The target is a PIN domain-containing protein from Treponema.

Target sequence: MKPYLSKRIGLSVISEMELLSFPEITASEEQRVRLLINDCTVLFLTENIKNKAVILRRTYKIKLPDAIIAATAIENNLQLVTADREFKQIAELDLIPIKPALS

The site spans helices and adjoining loops and strands, mixing charged side chains with hydrophobic ones. The binder is an antibody Fv, numbered sequentially along each chain.

Starting design: VH: EVKLVESGGGLGQPGGSLRLSCATSGFEDDDDNSNWARQPPGKALEWLGFIWDGDDGTTTEYSASVKGRFTISRDNSQGILYLQMNTLRAEDSATYYCARREFGRGHYWGQGTSVTVSS VL: DVLMTQTPLSLPVSLGDQASISCRFSQSELYSNYNFPIEWYLQKSGQSPKLLIYKVSNRDSGVPDRFSGSGSGTDFTLKISRVEAEDLGVYYCFQVFDGKFTFGGGTKLEIK

All structures and binding effects here are computed, not measured.

## Candidate 1

Heavy-chain Arg101His replaces a CDR-H3 arginine that hydrogen-bonds to the target backbone at Lys88 and Gln89. In silico, affinity declines relative to the running best, the starting design. No reliable binding geometry emerges; histidine is probably too short to reach that backbone.

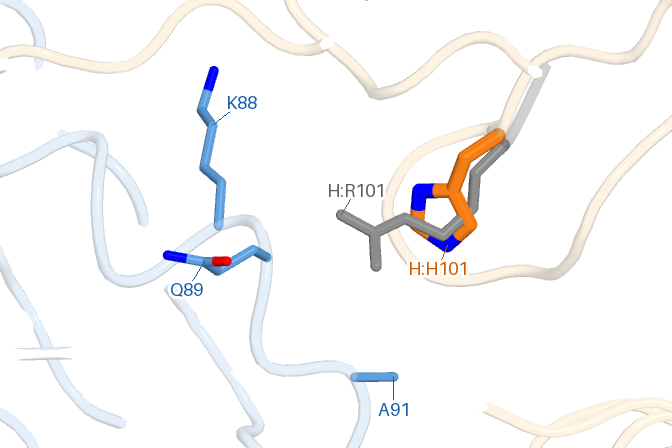
Heavy-chain Arg101His near target Lys88, Gln89 and Ala91, with the old side chain gray, the new one orange and the target blue. In every panel, a dashed line is a polar contact in that particular model; the text goes by what most predictions agree on, which may be fewer bonds.

## Candidate 2

Heavy-chain Asp30Asn/light-chain Tyr34Leu changes an aspartate without stable contacts and a CDR-L1 tyrosine that lies against target Lys52, Ile55 and Glu92, hydrogen-bonding to the last. Affinity is estimated to be lower than that of the running best. The leucine contacts target Asn48, Asn51 and Lys52 instead, and losing the Glu92 bond may contribute.

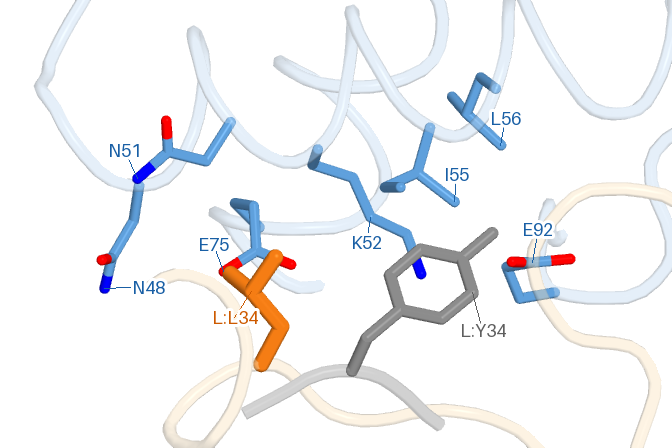
Light-chain Tyr34Leu near target Asn48, Asn51, Lys52, Ile55 and Glu92.

## Candidate 3

Heavy-chain Asp30Ala shortens the same unengaged aspartate. The modelled variant engages the target about as strongly as the running best. Alanine also makes no stable contact, and neighbouring heavy-chain Asp31 loses its salt bridge to target Lys88 without evident cost.

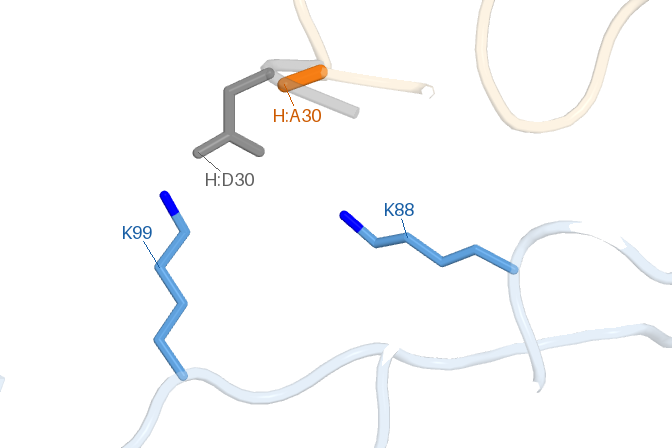
Heavy-chain Asp30Ala near target Lys88 and Lys99.

## Candidate 4

Heavy-chain Phe103Gly is combined with light-chain Asn33His/Tyr34Phe/Asn35Thr. The phenylalanine rests on target Lys88, Leu95 and Pro97; light-chain Asn33 makes a backbone hydrogen bond with target Lys52, while light-chain Tyr34 bonds to target Glu92 and Asn35 grazes it. The prediction is a large loss for binding. The complex cannot be placed reliably, perhaps because both hydrophobic contact and the tyrosine hydroxyl are removed.

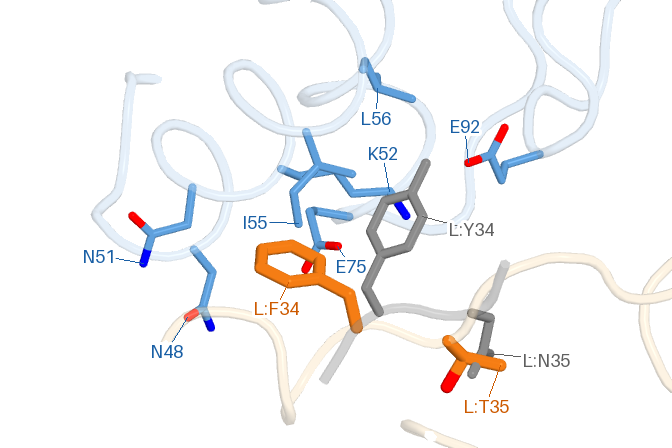
Light-chain Tyr34Phe/Asn35Thr near target Lys52, Ile55 and Glu92.

## Candidate 5

Heavy-chain Arg101Leu/Phe103Met accompanies light-chain Tyr31Trp/Lys55Trp. The heavy-chain pair contacts target Lys88, Gln89, Leu95 and Pro97, while the light-chain tyrosine touches target Ile55 and the lysine brushes target Ala91. The variant is predicted to bind far less avidly than the running best. Its geometry is uncertain; leucine cannot donate arginine's side-chain hydrogen bonds, but no substitution can be singled out.

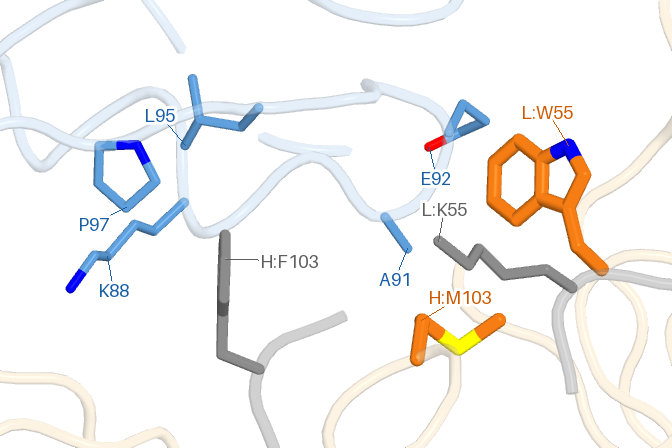
Heavy-chain Phe103Met and light-chain Lys55Trp, laid onto the earlier design's pose, near target Lys88, Ala91, Leu95 and Pro97.

## Candidate 6

Heavy-chain Gly54Asp/light-chain Asp98Glu alters residues in marginal contact with target Arg85 and Glu86, and with target Arg58, Thr59 and Lys61, respectively. Predicted result: essentially no change in binding. The glutamate forms a salt bridge with target Arg58, possibly offset by repulsion between the new aspartate and target Glu86.

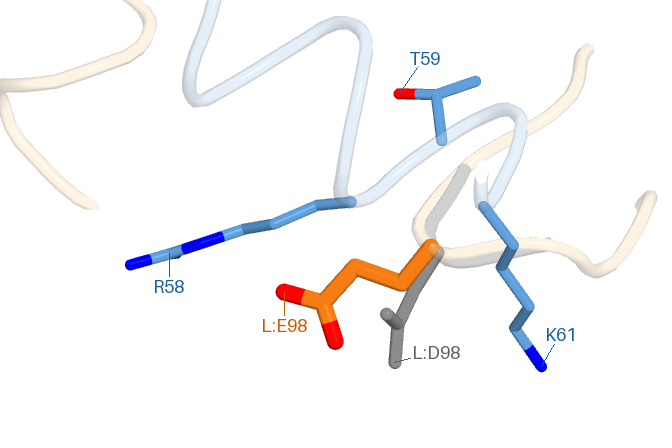
Light-chain Asp98Glu near target Arg58, Thr59 and Lys61.

## Candidate 7

Heavy-chain Asp53Glu lengthens a CDR-H2 residue sharing a backbone hydrogen bond with target Arg85. In silico, affinity is on par with the running best. The bond persists, so side-chain length seems to matter little here.

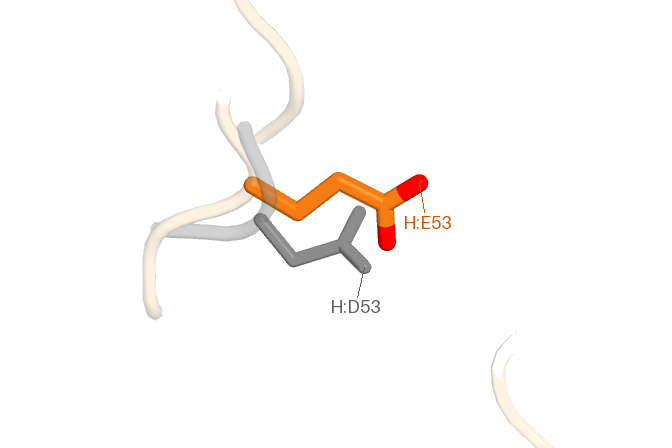
Heavy-chain Asp53Glu, with no target residue close enough to be drawn.

## Candidate 8

Heavy-chain Asp31Trp/light-chain Tyr31Leu replaces an aspartate salt-bridged to target Arg85 and Lys88, and a tyrosine touching target Ile55. Estimated affinity is close to that of the running best. Tryptophan only grazes target Arg85 and leucine makes no stable contact. The old interactions may be dispensable, or offset by light-chain Phe97 newly meeting target Arg58.

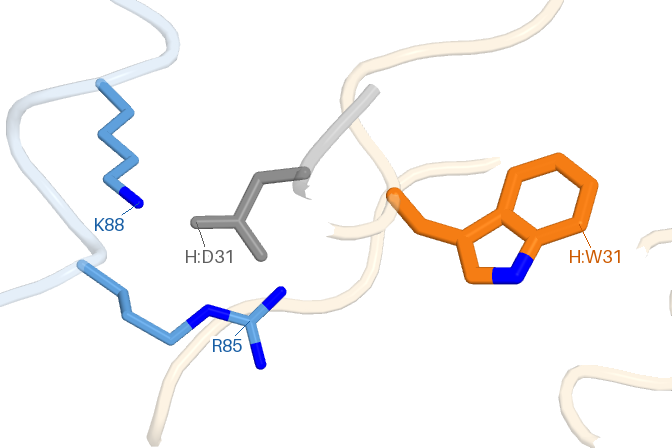
Heavy-chain Asp31Trp near target Arg85 and Lys88.

## Candidate 9

Heavy-chain Trp52Leu/light-chain Tyr34Phe removes an indole lying against target Gln89 and the hydroxyl bonded to target Glu92. The modelled variant engages the target far less strongly than the running best. No dependable arrangement is found. The missing hydroxyl is a plausible cause, although its effect is not isolated.

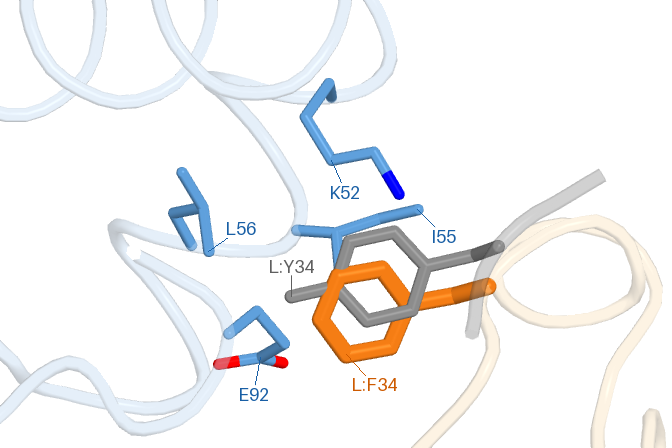
Light-chain Tyr34Phe near target Lys52, Ile55, Leu56 and Glu92.

## Candidate 10

Heavy-chain Phe103Gly/light-chain Tyr34Phe removes the ring over target Lys88, Leu95 and Pro97, along with the same hydroxyl. This is computed to be a large loss for binding. The geometry is again unresolved, suggesting that this pair could suffice to explain candidate 4.

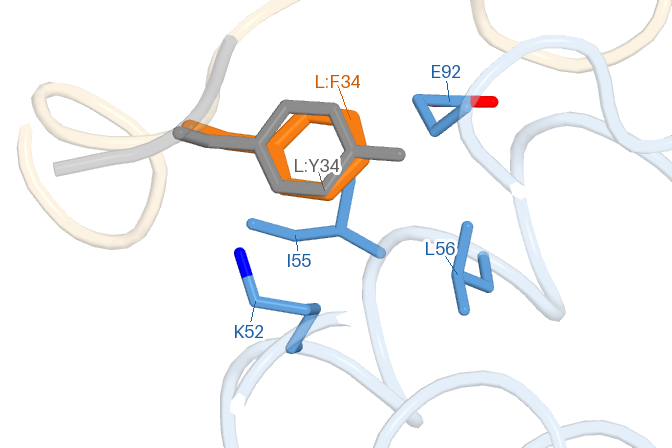
Light-chain Tyr34Phe beside target Lys52, Ile55, Leu56 and Glu92.

## Candidate 11

Light-chain Val96Pro changes a CDR-L3 residue touching target Thr59. The variant is expected to bind more avidly than the running best, and replaces it. Proline contacts both target Thr59 and Tyr60, and light-chain Phe36 now meets target Ile55. The ring probably extends nonpolar contact and may stiffen the loop.

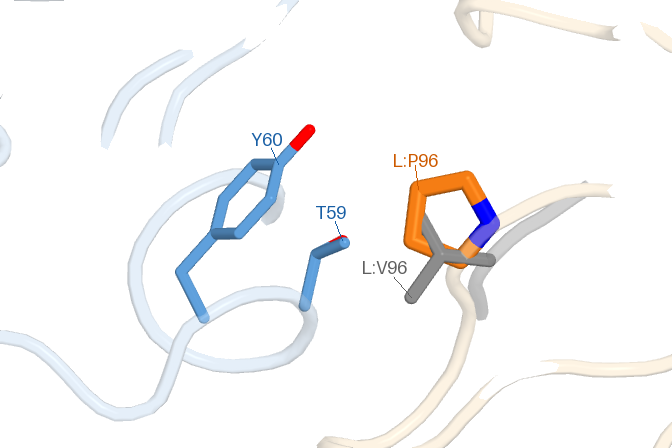
Light-chain Val96Pro near target Thr59 and Tyr60.

## Candidate 12

Heavy-chain Phe103Ile exchanges the ring over target Lys88, Leu95 and Pro97 for a branched side chain. Predicted result: binding is about unchanged, and the running best stays. Isoleucine retains only the Lys88 contact, while heavy-chain Arg101 reaches target Ala91. Aromaticity appears unnecessary here.

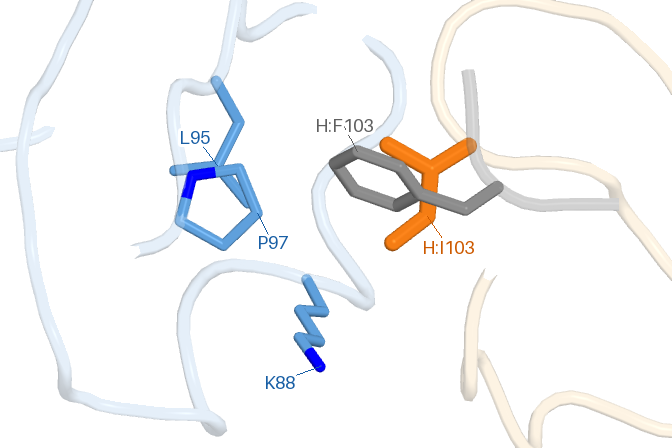
Heavy-chain Phe103Ile near target Lys88, Leu95 and Pro97.

## Candidate 13

Light-chain Asp98Glu/Gly99Arg changes an aspartate skimming target Arg58, Thr59 and Lys61, and a glycine whose backbone bonds to that of target Arg58 and Thr59. In silico, affinity improves over the running best, and both substitutions are kept. Arginine preserves those bonds, adds others to the backbone of target Arg57 and Tyr60, and lies along target Tyr60 and Lys61. The glutamate remains marginal, so arginine bonding to exposed carbonyls at the helix end is the likelier, though unisolated, explanation.

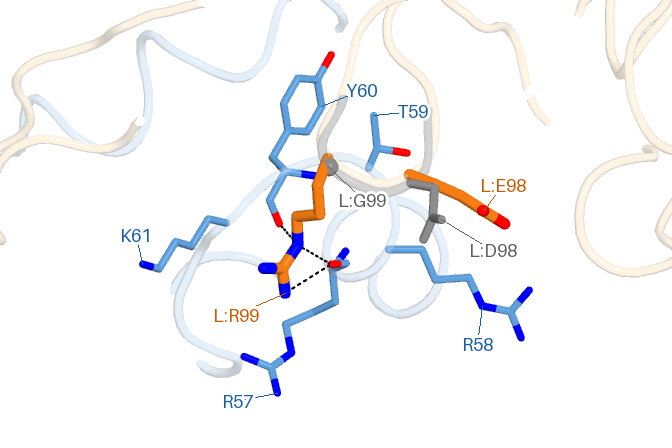
Light-chain Asp98Glu/Gly99Arg near target Arg57, Arg58, Thr59, Tyr60 and Lys61.

## Candidate 14

In heavy-chain Asn33Pro/Trp52Thr/Phe103Ile/Gly104Asn, the original asparagine and glycine lack stable contacts. The tryptophan touches target Arg85, Glu86 and Gln89, and the phenylalanine target Lys88, Leu95 and Pro97. Estimated affinity is higher than that of the running best, and all four are carried forward.

Proline meets target Lys88 and Gln89, threonine grazes Gln89, and isoleucine contacts Lys88 and Leu95. The new asparagine lies against target Asp94 and Leu95 and bonds to the Leu95 backbone, while light-chain Lys55 bonds to the backbone of target Leu93. These additions may outweigh the lost heavy-chain Asp55 salt bridge to target Arg85, but individual contributions are unknown.

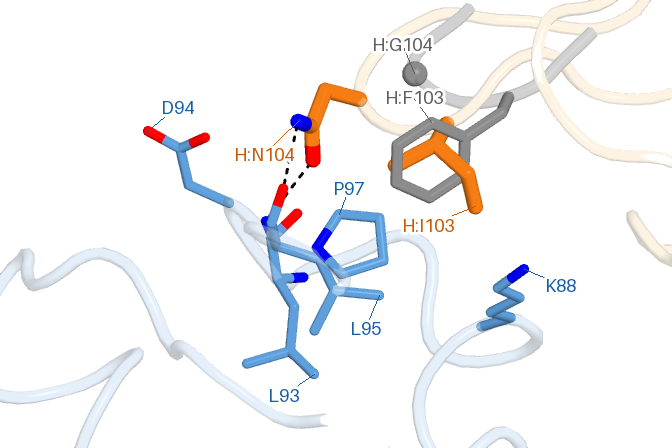
Heavy-chain Phe103Ile/Gly104Asn near target Lys88, Leu93, Asp94, Leu95 and Pro97.

## Candidate 15

Heavy-chain Gly54Ala joins light-chain Leu30Val/Pro96Phe/Arg99Lys. The glycine skims target Arg85 and Glu86, the leucine touches target Ile55 and Arg58, the proline touches target Thr59 and Tyr60, and the arginine bonds to the helix end. The modelled variant engages the target far less strongly than the running best. Alanine gains a backbone bond with target Arg85 and phenylalanine keeps proline's partners. However, valine loses contact and lysine bonds only to the backbone of target Arg58; either could contribute.

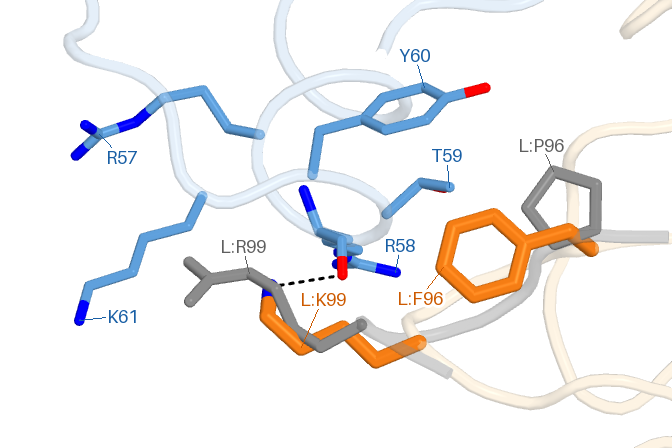
Light-chain Pro96Phe/Arg99Lys near target Arg57, Arg58, Thr59, Tyr60 and Lys61.

## Candidate 16

Light-chain Tyr34Trp enlarges the ring lying against target Lys52, Ile55 and Glu92. The prediction is a large loss for binding. Tryptophan additionally touches target Leu56 but loses the Glu92 hydrogen bond, and light-chain Arg99 loses its bonds to target Arg57 and Tyr60. Tyrosine's size and hydroxyl both seem to suit this position.

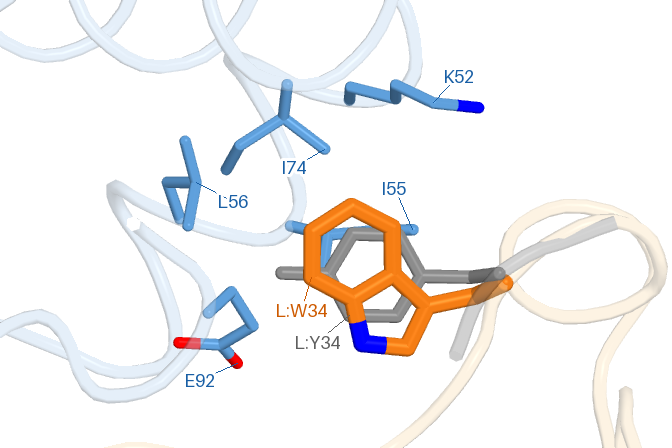
Light-chain Tyr34Trp near target Lys52, Ile55, Leu56 and Glu92.

## Candidate 17

Heavy-chain Asp31Met/Ile103Glu accompanies light-chain Tyr34Glu/Arg99Leu. The original residues engage, respectively, target Arg85 and Lys88; Lys88 and Leu95; Lys52, Ile55 and Glu92; and the helix end. The variant is expected to bind far less avidly than the running best. No reliable complex emerges; placing acids near target Leu95 and Glu92 while removing arginine's hydrogen bonds may be responsible.

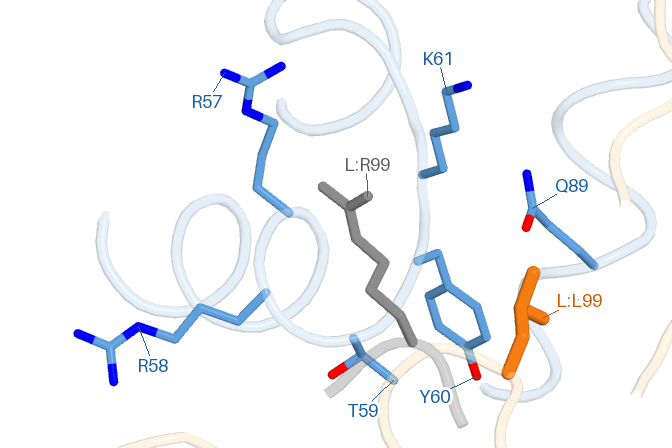
Light-chain Arg99Leu, laid onto the earlier design's pose, near target Arg57, Tyr60 and Lys61.

## Final design and target preferences

Candidate 14 is the overall best, with a confidently modelled interface and far better predicted binding than the start. It carries heavy-chain Asn33Pro/Trp52Thr/Phe103Ile/Gly104Asn and light-chain Val96Pro/Asp98Glu/Gly99Arg.

Final sequence: VH: EVKLVESGGGLGQPGGSLRLSCATSGFEDDDDPSNWARQPPGKALEWLGFITDGDDGTTTEYSASVKGRFTISRDNSQGILYLQMNTLRAEDSATYYCARREINRGHYWGQGTSVTVSS VL: DVLMTQTPLSLPVSLGDQASISCRFSQSELYSNYNFPIEWYLQKSGQSPKLLIYKVSNRDSGVPDRFSGSGSGTDFTLKISRVEAEDLGVYYCFQPFERKFTFGGGTKLEIK

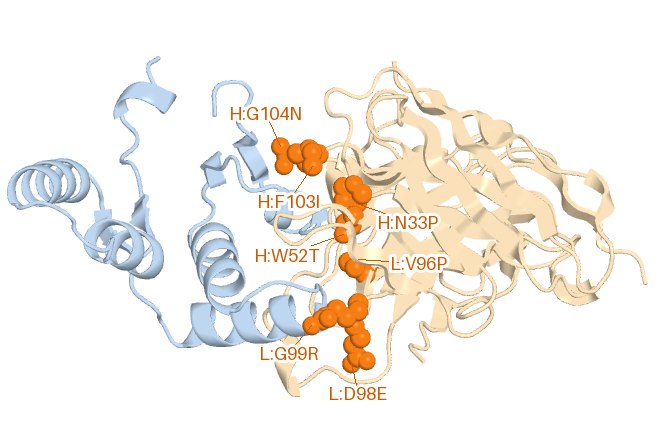
The final complex, with the target pale blue, the binder pale orange and side chains differing from the start as orange spheres.

The predictions favor side chains that hydrogen-bond to the target backbone: heavy-chain Arg101 at target Lys88 and, within successful combinations, light-chain Arg99 at target Arg57 and Tyr60 and heavy-chain Asn104 at target Leu95. They also favor light-chain Tyr34 between target Lys52, Ile55 and Glu92, light-chain Pro96 against target Thr59 and Tyr60, and a hydrophobic phenylalanine or isoleucine at heavy-chain position 103.

They disfavor replacing light-chain Tyr34 or either arginine, or putting glycine or an acid at heavy-chain position 103, although much of this evidence comes from combined substitutions. The changes tried at heavy-chain Asp30 and Asp53, and the added salt bridge to target Arg58, bring no net predicted benefit.